# Mutating a nanobody against a yeast glutaredoxin-like protein

The starting design is a 120-residue nanobody that sits against strands, loops and helices of a glutaredoxin-like protein from Saccharomycetaceae, using CDR2, CDR3 and a little of its framework. Every structure and every change in binding described here is a computational prediction, and none has been measured.

Target sequence: MIQRVFSRSIHYSRPAQNLNNVRLTLFSKANCGLCTKAKTVLSSVLEEDKYKDKVQLNLIDIDSPNNKEWWDKYCFDIPVLHIENNKSGEISKIFHKMTESEVKDGIHEME

Starting nanobody: QLQLVESGGGLVQAGGSMRLSCAASGTISSYAMGWHRQAPGKQRELVARIIDDDPIYDDSVKGRFTISRDNTKNTVYLQMNSLKVEDTAVYYCAASENTGLFSSRRYKYWGQGTQVTVSS

Structure prediction before any mutation:
Amino acid sequence: MIQRVFSRSIHYSRPAQNLNNVRLTLFSKANCGLCTKAKTVLSSVLEEDKYKDKVQLNLIDIDSPNNKEWWDKYCFDIPVLHIENNKSGEISKIFHKMTESEVKDGIHEME
Amino acid sequence: QLQLVESGGGLVQAGGSMRLSCAASGTISSYAMGWHRQAPGKQRELVARIIDDDPIYDDSVKGRFTISRDNTKNTVYLQMNSLKVEDTAVYYCAASENTGLFSSRRYKYWGQGTQVTVSS
Repeated sequence: MIQRVFSRSIHYSRPAQNLNNVRLTLFSKANCGLCTKAKTVLSSVLEEDKYKDKVQLNLIDIDSPNNKEWWDKYCFDIPVLHIENNKSGEISKIFHKMTESEVKDGIHEME
Repeated sequence: QLQLVESGGGLVQAGGSMRLSCAASGTISSYAMGWHRQAPGKQRELVARIIDDDPIYDDSVKGRFTISRDNTKNTVYLQMNSLKVEDTAVYYCAASENTGLFSSRRYKYWGQGTQVTVSS
């Protein structure tokens, strides 16, 4: 009989969390180098098994005619990431540059 | 251990201006530096943050407040213009090592605060 021994704890190192309560919205525009970098970071985070299909990402193009209110708010701050708890309505934000670690920290603070 | 000391608070009429200073005990160039405020009965909130030369503001203060820093003096400033009664709060200077998050969470080093009171 062969039994695998885990060298690290198999208890819930990242406790089960209410990731379904977390919503991401990225405010961006075309021809924005920092926006492209932000999208790459977010894609990498959301491809991880922990987050995949659990944390939803909405993309908003602030140059779209339907998004004038977001253009007014963020046109000089793009890209902006909202990390929202959809039950409490609390929003945390990351501006301009972001890392995978910062995005993950923000997600965990909102769950 | 970075120590932060705020100064410049006090009483001011609505529509007035005030400049807060935050003296740091050491080099601040590698930190995110933020000004936070806490009004009575409310949660502490980040109102302005600077990383390198890249300032970001909460919507409630955009166009009225300016954060800046002088790395040679290890000092951070908050210029507050067009002050409103709603700006009344204790203002805290704080430093964070590793976060671009625009929230008061993850700030590790804190000053003792300076009271700003805006009267109508």

Residues are numbered sequentially along each chain, not by an antibody scheme. In CDR2, binder D54 rests against target H96 and hydrogen bonds to it, while binder I56 lies on target F95 and H96. Framework residues D59 and K62 form salt bridges with target K73 and D77, respectively.

In CDR3, binder G100 makes a backbone hydrogen bond to target E102, and binder L101 nestles against target I94, D105 and G106. Binder F102 pairs backbone to backbone with target K93 and leans on K93 and F95. Binder R105 forms a salt bridge with target E90, and binder R106 does so with target D105 and E109.

Each mutant is made from the best design so far, called the parent sequence, and compared with it.

Mutant 1. With L101->D and R106->L, the nanobody is expected to be a much weaker binder. The first mutation puts a negative charge where leucine meets target I94 and D105, and the second removes the positive charge paired with target D105 and E109. No reliable binding pose emerges, and either mutation could be responsible.

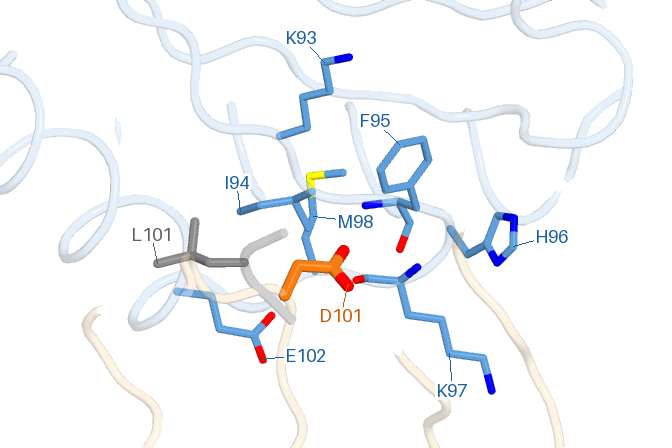
L101->D is overlaid on the parent's pose near target I94, F95 and E102, with the old side chain in gray, the new one in orange and target residues in blue. Dashes in these pictures mark polar contacts in a single prediction; the description keeps to bonds found in a majority of the models.

Mutant 2. D54->A and I56->M, both in CDR2, are predicted to destabilize the complex greatly. Alanine cannot reproduce aspartate's hydrogen bond to target H96, and methionine is longer and more flexible than the isoleucine on target F95 and H96. The mutant's placement is uncertain, so a disturbed fit around H96 is only an inference.

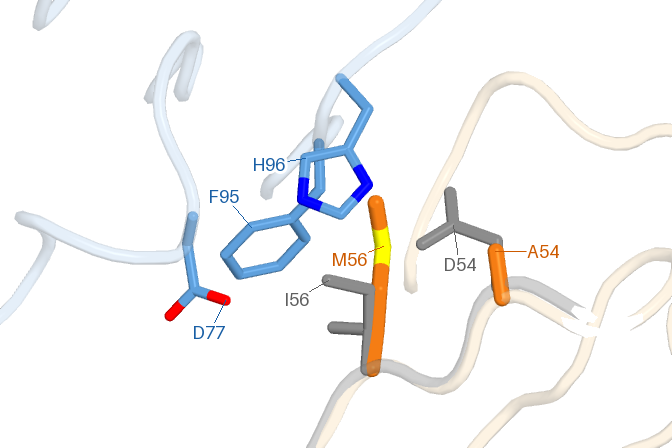
I56->M and D54->A are overlaid on the parent's pose beside target D77, F95 and H96.

Mutant 3. When N98->Y is combined with R106->L, the modelled interface deteriorates sharply. Binder N98 only grazes target E102, whereas R106 pairs with target D105 and E109. Losing that charge attraction is a plausible cost, but with no dependable pose, the bulky tyrosine cannot be ruled out.

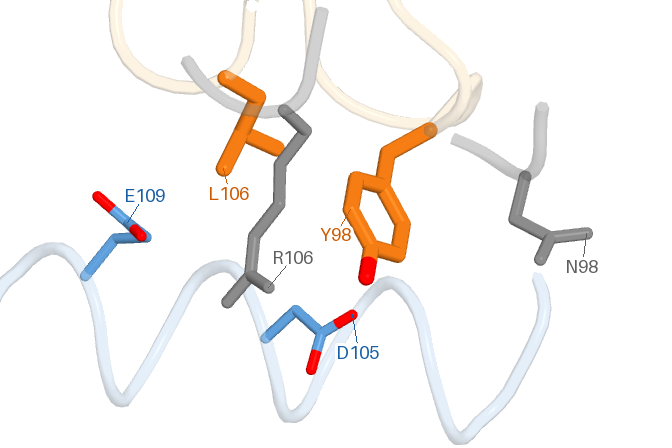
R106->L and N98->Y are shown with target D105 and E109.

Mutant 4. G100->E together with R106->Y is expected to give a weaker binder. Glutamate brings an acid to a position whose backbone bonds to target E102, and tyrosine cannot form arginine's salt bridges. The new contacts are unresolved, but both mutations make CDR3 more negative, which probably suits the target's acidic helix poorly.

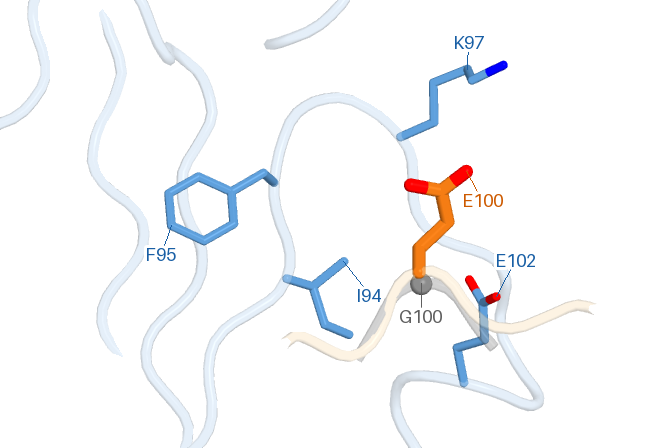
G100->E is shown with target I94, F95, K97 and E102.

Mutant 5. The pair D54->Q and R106->W is predicted to destabilize the complex. Glutamine can still hydrogen bond, though it reaches farther than the aspartate at target H96. Tryptophan offers a broad surface but no charge for target D105 and E109. The mutant has no well-defined pose, and the two effects cannot be separated.

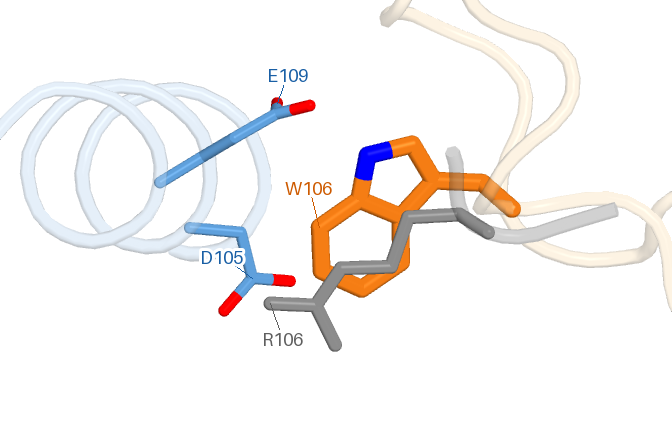
R106->W is shown beside target D105 and E109.

Mutant 6. L101->D returns, now with R106->K, and the modelled interface deteriorates severely. Lysine preserves the positive charge, yet the nanobody still cannot be placed reliably. Suspicion falls on the aspartate, which replaces a hydrophobic contact with target I94, although lysine may also be an imperfect substitute for arginine.

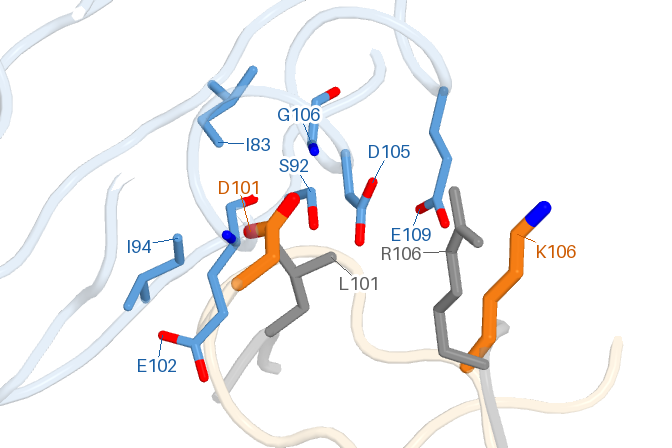
L101->D and R106->K are overlaid on the parent's pose near target I94, D105, G106 and E109.

Mutant 7. I56->F on its own is expected to make a much weaker binder. Isoleucine lies against target F95 and H96, and an aromatic ring might seem a natural partner for them. No convincing pose is found, however, which suggests that this spot lacks room for a large, rigid side chain.

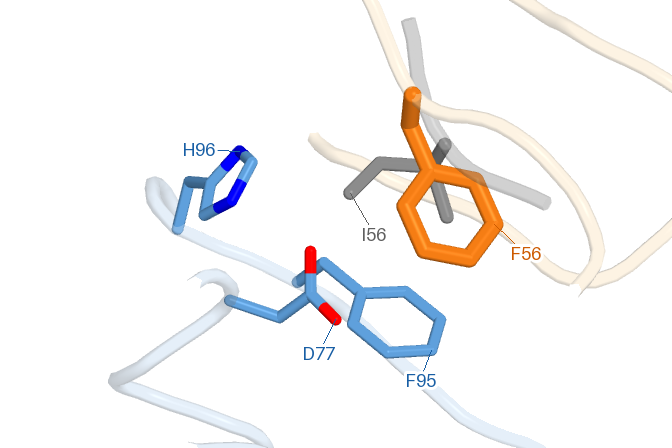
I56->F is shown with target D77, F95 and H96.

Mutant 8. R49->K and D54->E are predicted to destabilize the complex substantially, even though both conserve charge. Binder R49 just brushes target F95, while D54 hydrogen bonds to target H96. Glutamate's extra carbon could misalign that bond, but the pose is too uncertain to tell, and the lysine may contribute.

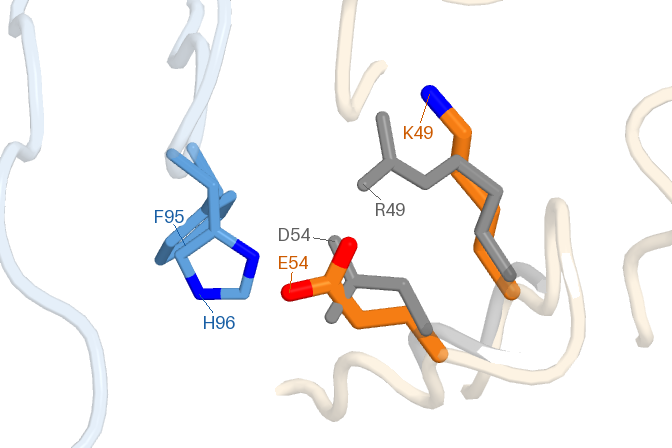
D54->E and R49->K are shown with target F95 and H96.

Mutant 9. With D54->Y alone, the modelled interface deteriorates. A large ring replaces the small acid bonded to target H96, and no trustworthy arrangement results. This mutant isolates position 54 and suggests that aspartate's size, charge or bonding geometry matters there. The starting design is still the parent sequence.

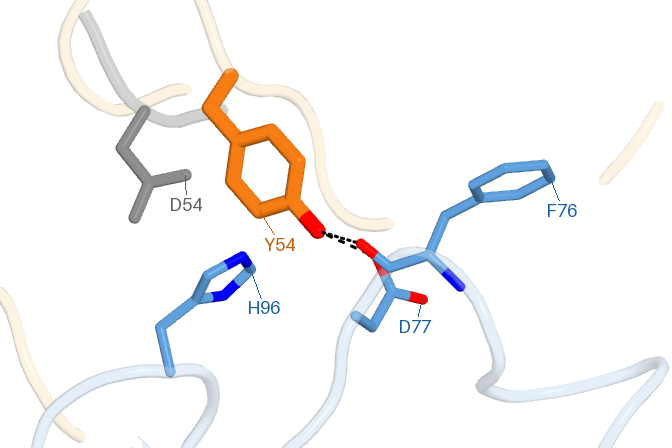
D54->Y is shown with target F76, D77 and H96.

Mutant 10. I56->V is expected to produce a stronger binder. Valine, one carbon smaller, stays against target F95 but gives up isoleucine's contact with target H96. A lost contact does not itself explain the gain, though a compact side chain may let CDR2 settle more comfortably. V56 joins the parent sequence.

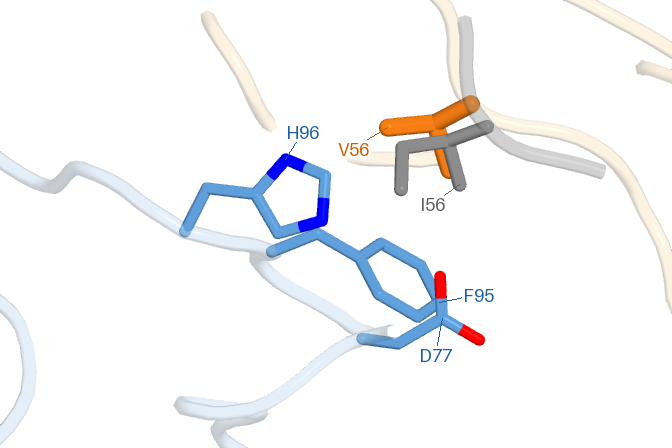
I56->V is shown with target D77, F95 and H96.

Mutant 11. S103->K, in CDR3, is predicted to destabilize the complex greatly. Serine has no lasting contact with the target, and the lysine mutant has no reliable pose, so contacts offer no explanation. A small residue may be needed for the loop's shape or for clearance.

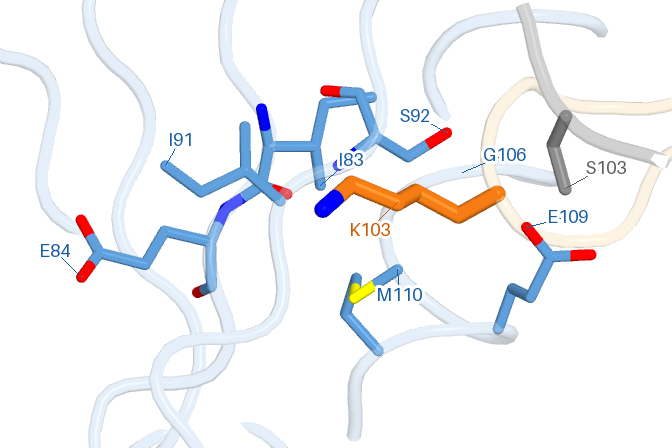
S103->K is overlaid on the parent's pose near target I83, S92, E109 and M110.

Mutant 12. After L101->N, the nanobody is expected to be a weaker binder. Asparagine still touches target I94 but loses leucine's contacts with target D105 and G106. A polar amide is probably a poorer match than a hydrocarbon for this patch between strand and helix.

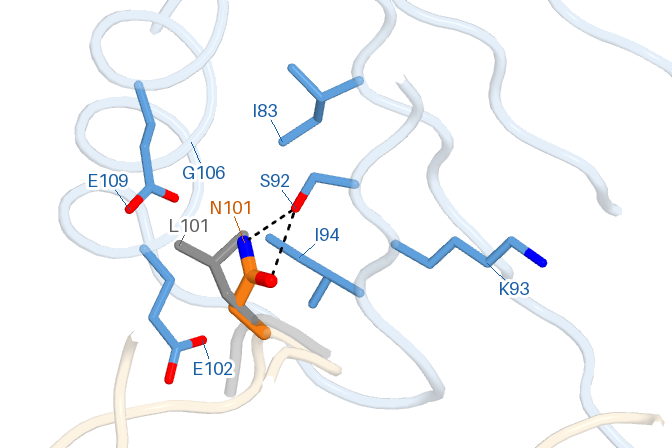
L101->N is shown among target residues including S92, I94, E102 and G106.

Mutant 13. With S103->R, the modelled interface deteriorates badly. As with lysine, there is no persistent serine contact to lose and no clear pose to inspect. Both long, positive side chains fare poorly here, suggesting that the target's acidic residues do not reward positive charge just anywhere in CDR3.

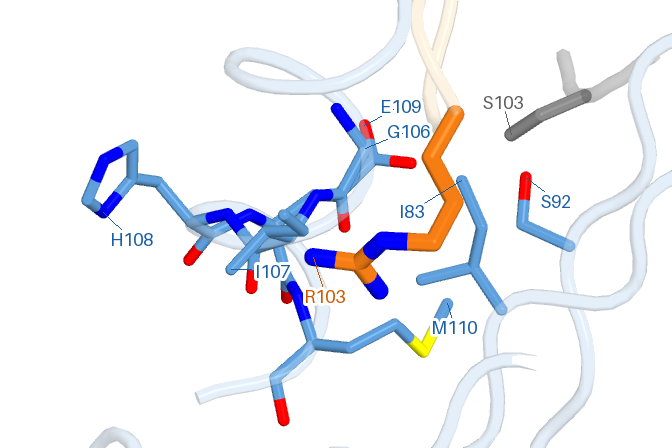
S103->R is overlaid on the parent's pose near target S92, G106, E109 and M110.

Mutant 14. G100->R and L101->I together are predicted to stabilize the complex. Arginine keeps the backbone hydrogen bond to target E102, adds a salt bridge to it, and lies against target K97 and E102. Isoleucine stays on target I94 and D105 but no longer reaches G106. The arginine's new contacts are an appealing explanation, though neither mutation is tested alone. Both enter the parent sequence.

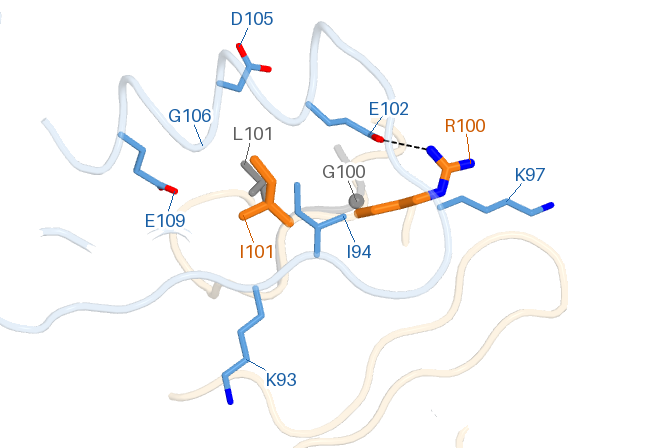
L101->I and G100->R are shown with target residues including I94, K97, E102 and D105.

Mutant 15. When M33->V and T99->H are added, the modelled interface improves. Position 33, in CDR1, has no consistent target contact before or after. Binder T99 only skims target E102, whereas histidine rests against it and hydrogen bonds to target D105. Elsewhere, binder F102 stops packing against target K93, binder R105 stops packing against target E109, and binder R106 loses a hydrogen bond to the backbone of target D105. Histidine's hold on the helix may outweigh those losses, but valine could also help indirectly. Both mutations are carried forward.

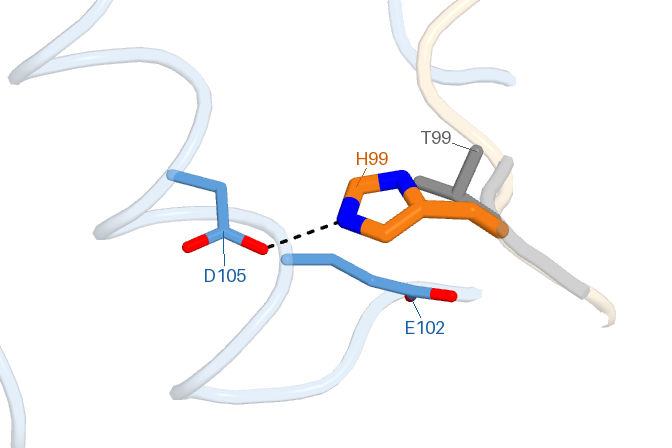
T99->H is shown with target E102 and D105.

Mutant 16. I101->F is expected to yield a far weaker binder. Phenylalanine retains the contact with target I94, but touches target E102 and G106 in place of D105. Binder H99 meanwhile loses both its packing against target E102 and its hydrogen bond to D105. The larger ring appears to fit at the expense of its neighbor in the loop.

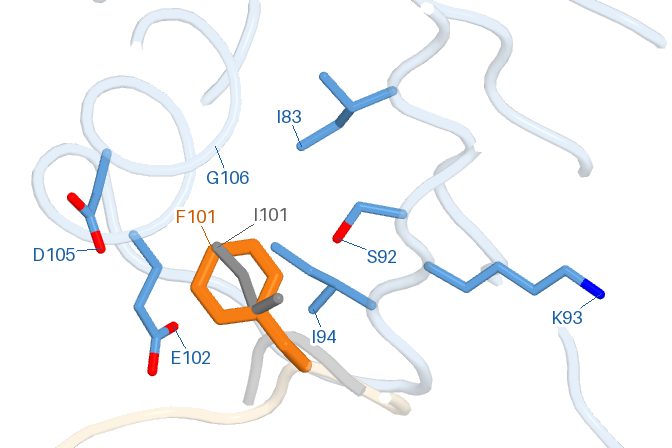
I101->F is shown among target residues including I94, E102, D105 and G106.

Mutant 17. V56->F is predicted to destabilize the complex severely. Valine sits against target F95, while the phenylalanine mutant cannot be positioned with any certainty. This echoes mutant 7 and suggests that space at position 56 remains limited after the changes to CDR3.

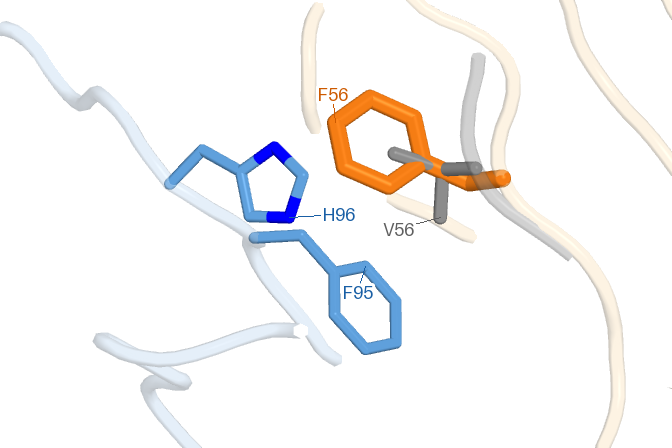
V56->F is shown with target F95 and H96.

The best design overall is mutant 15, which carries M33->V, I56->V, T99->H, G100->R and L101->I. It is expected to be a much stronger binder than the starting nanobody, and its interface is predicted with confidence.

Final nanobody: QLQLVESGGGLVQAGGSMRLSCAASGTISSYAVGWHRQAPGKQRELVARIIDDDPVYDDSVKGRFTISRDNTKNTVYLQMNSLKVEDTAVYYCAASENHRIFSSRRYKYWGQGTQVTVSS

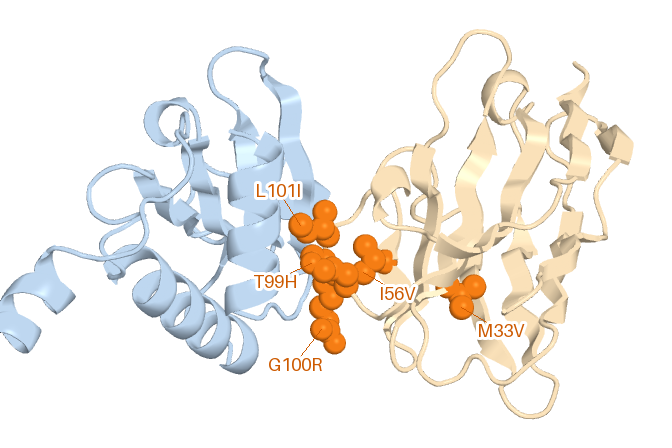
The whole final complex is shown with the target in pale blue, the binder in pale orange and the side chains that differ from the start as orange spheres.

So what does this target want from a binder? Along its acidic helix, the predictions favor well-placed positive charges and hydrogen bonding groups: binder R100 at target E102, binder H99 at target D105, and binder R106 at target E109. These positions are only ever mutated alongside another, so their individual worth is inferred. Beside target I94, binder position 101 appears to need a medium-sized aliphatic side chain, either isoleucine or leucine.

Around target F95 and H96, the predictions favor compact residues, with valine at binder position 56 and aspartate at 54. Binder F102 supplies backbone pairing with target K93 and packing against F95, while binder D59, K62 and R105 form salt bridges with target K73, D77 and E90, respectively. These interactions appear in both the starting and final designs, though no mutation tests them.

The predictions disfavor aromatic rings at binder positions 54, 56 and 101, a polar side chain at 101, and lysine or arginine at 103. Every mutant that replaces binder R106 or adds an acid to CDR3 also fares worse. The favored binder keeps its side chains modest at 54, 56, 101 and 103, and puts positive charge where a target carboxylate is within reach.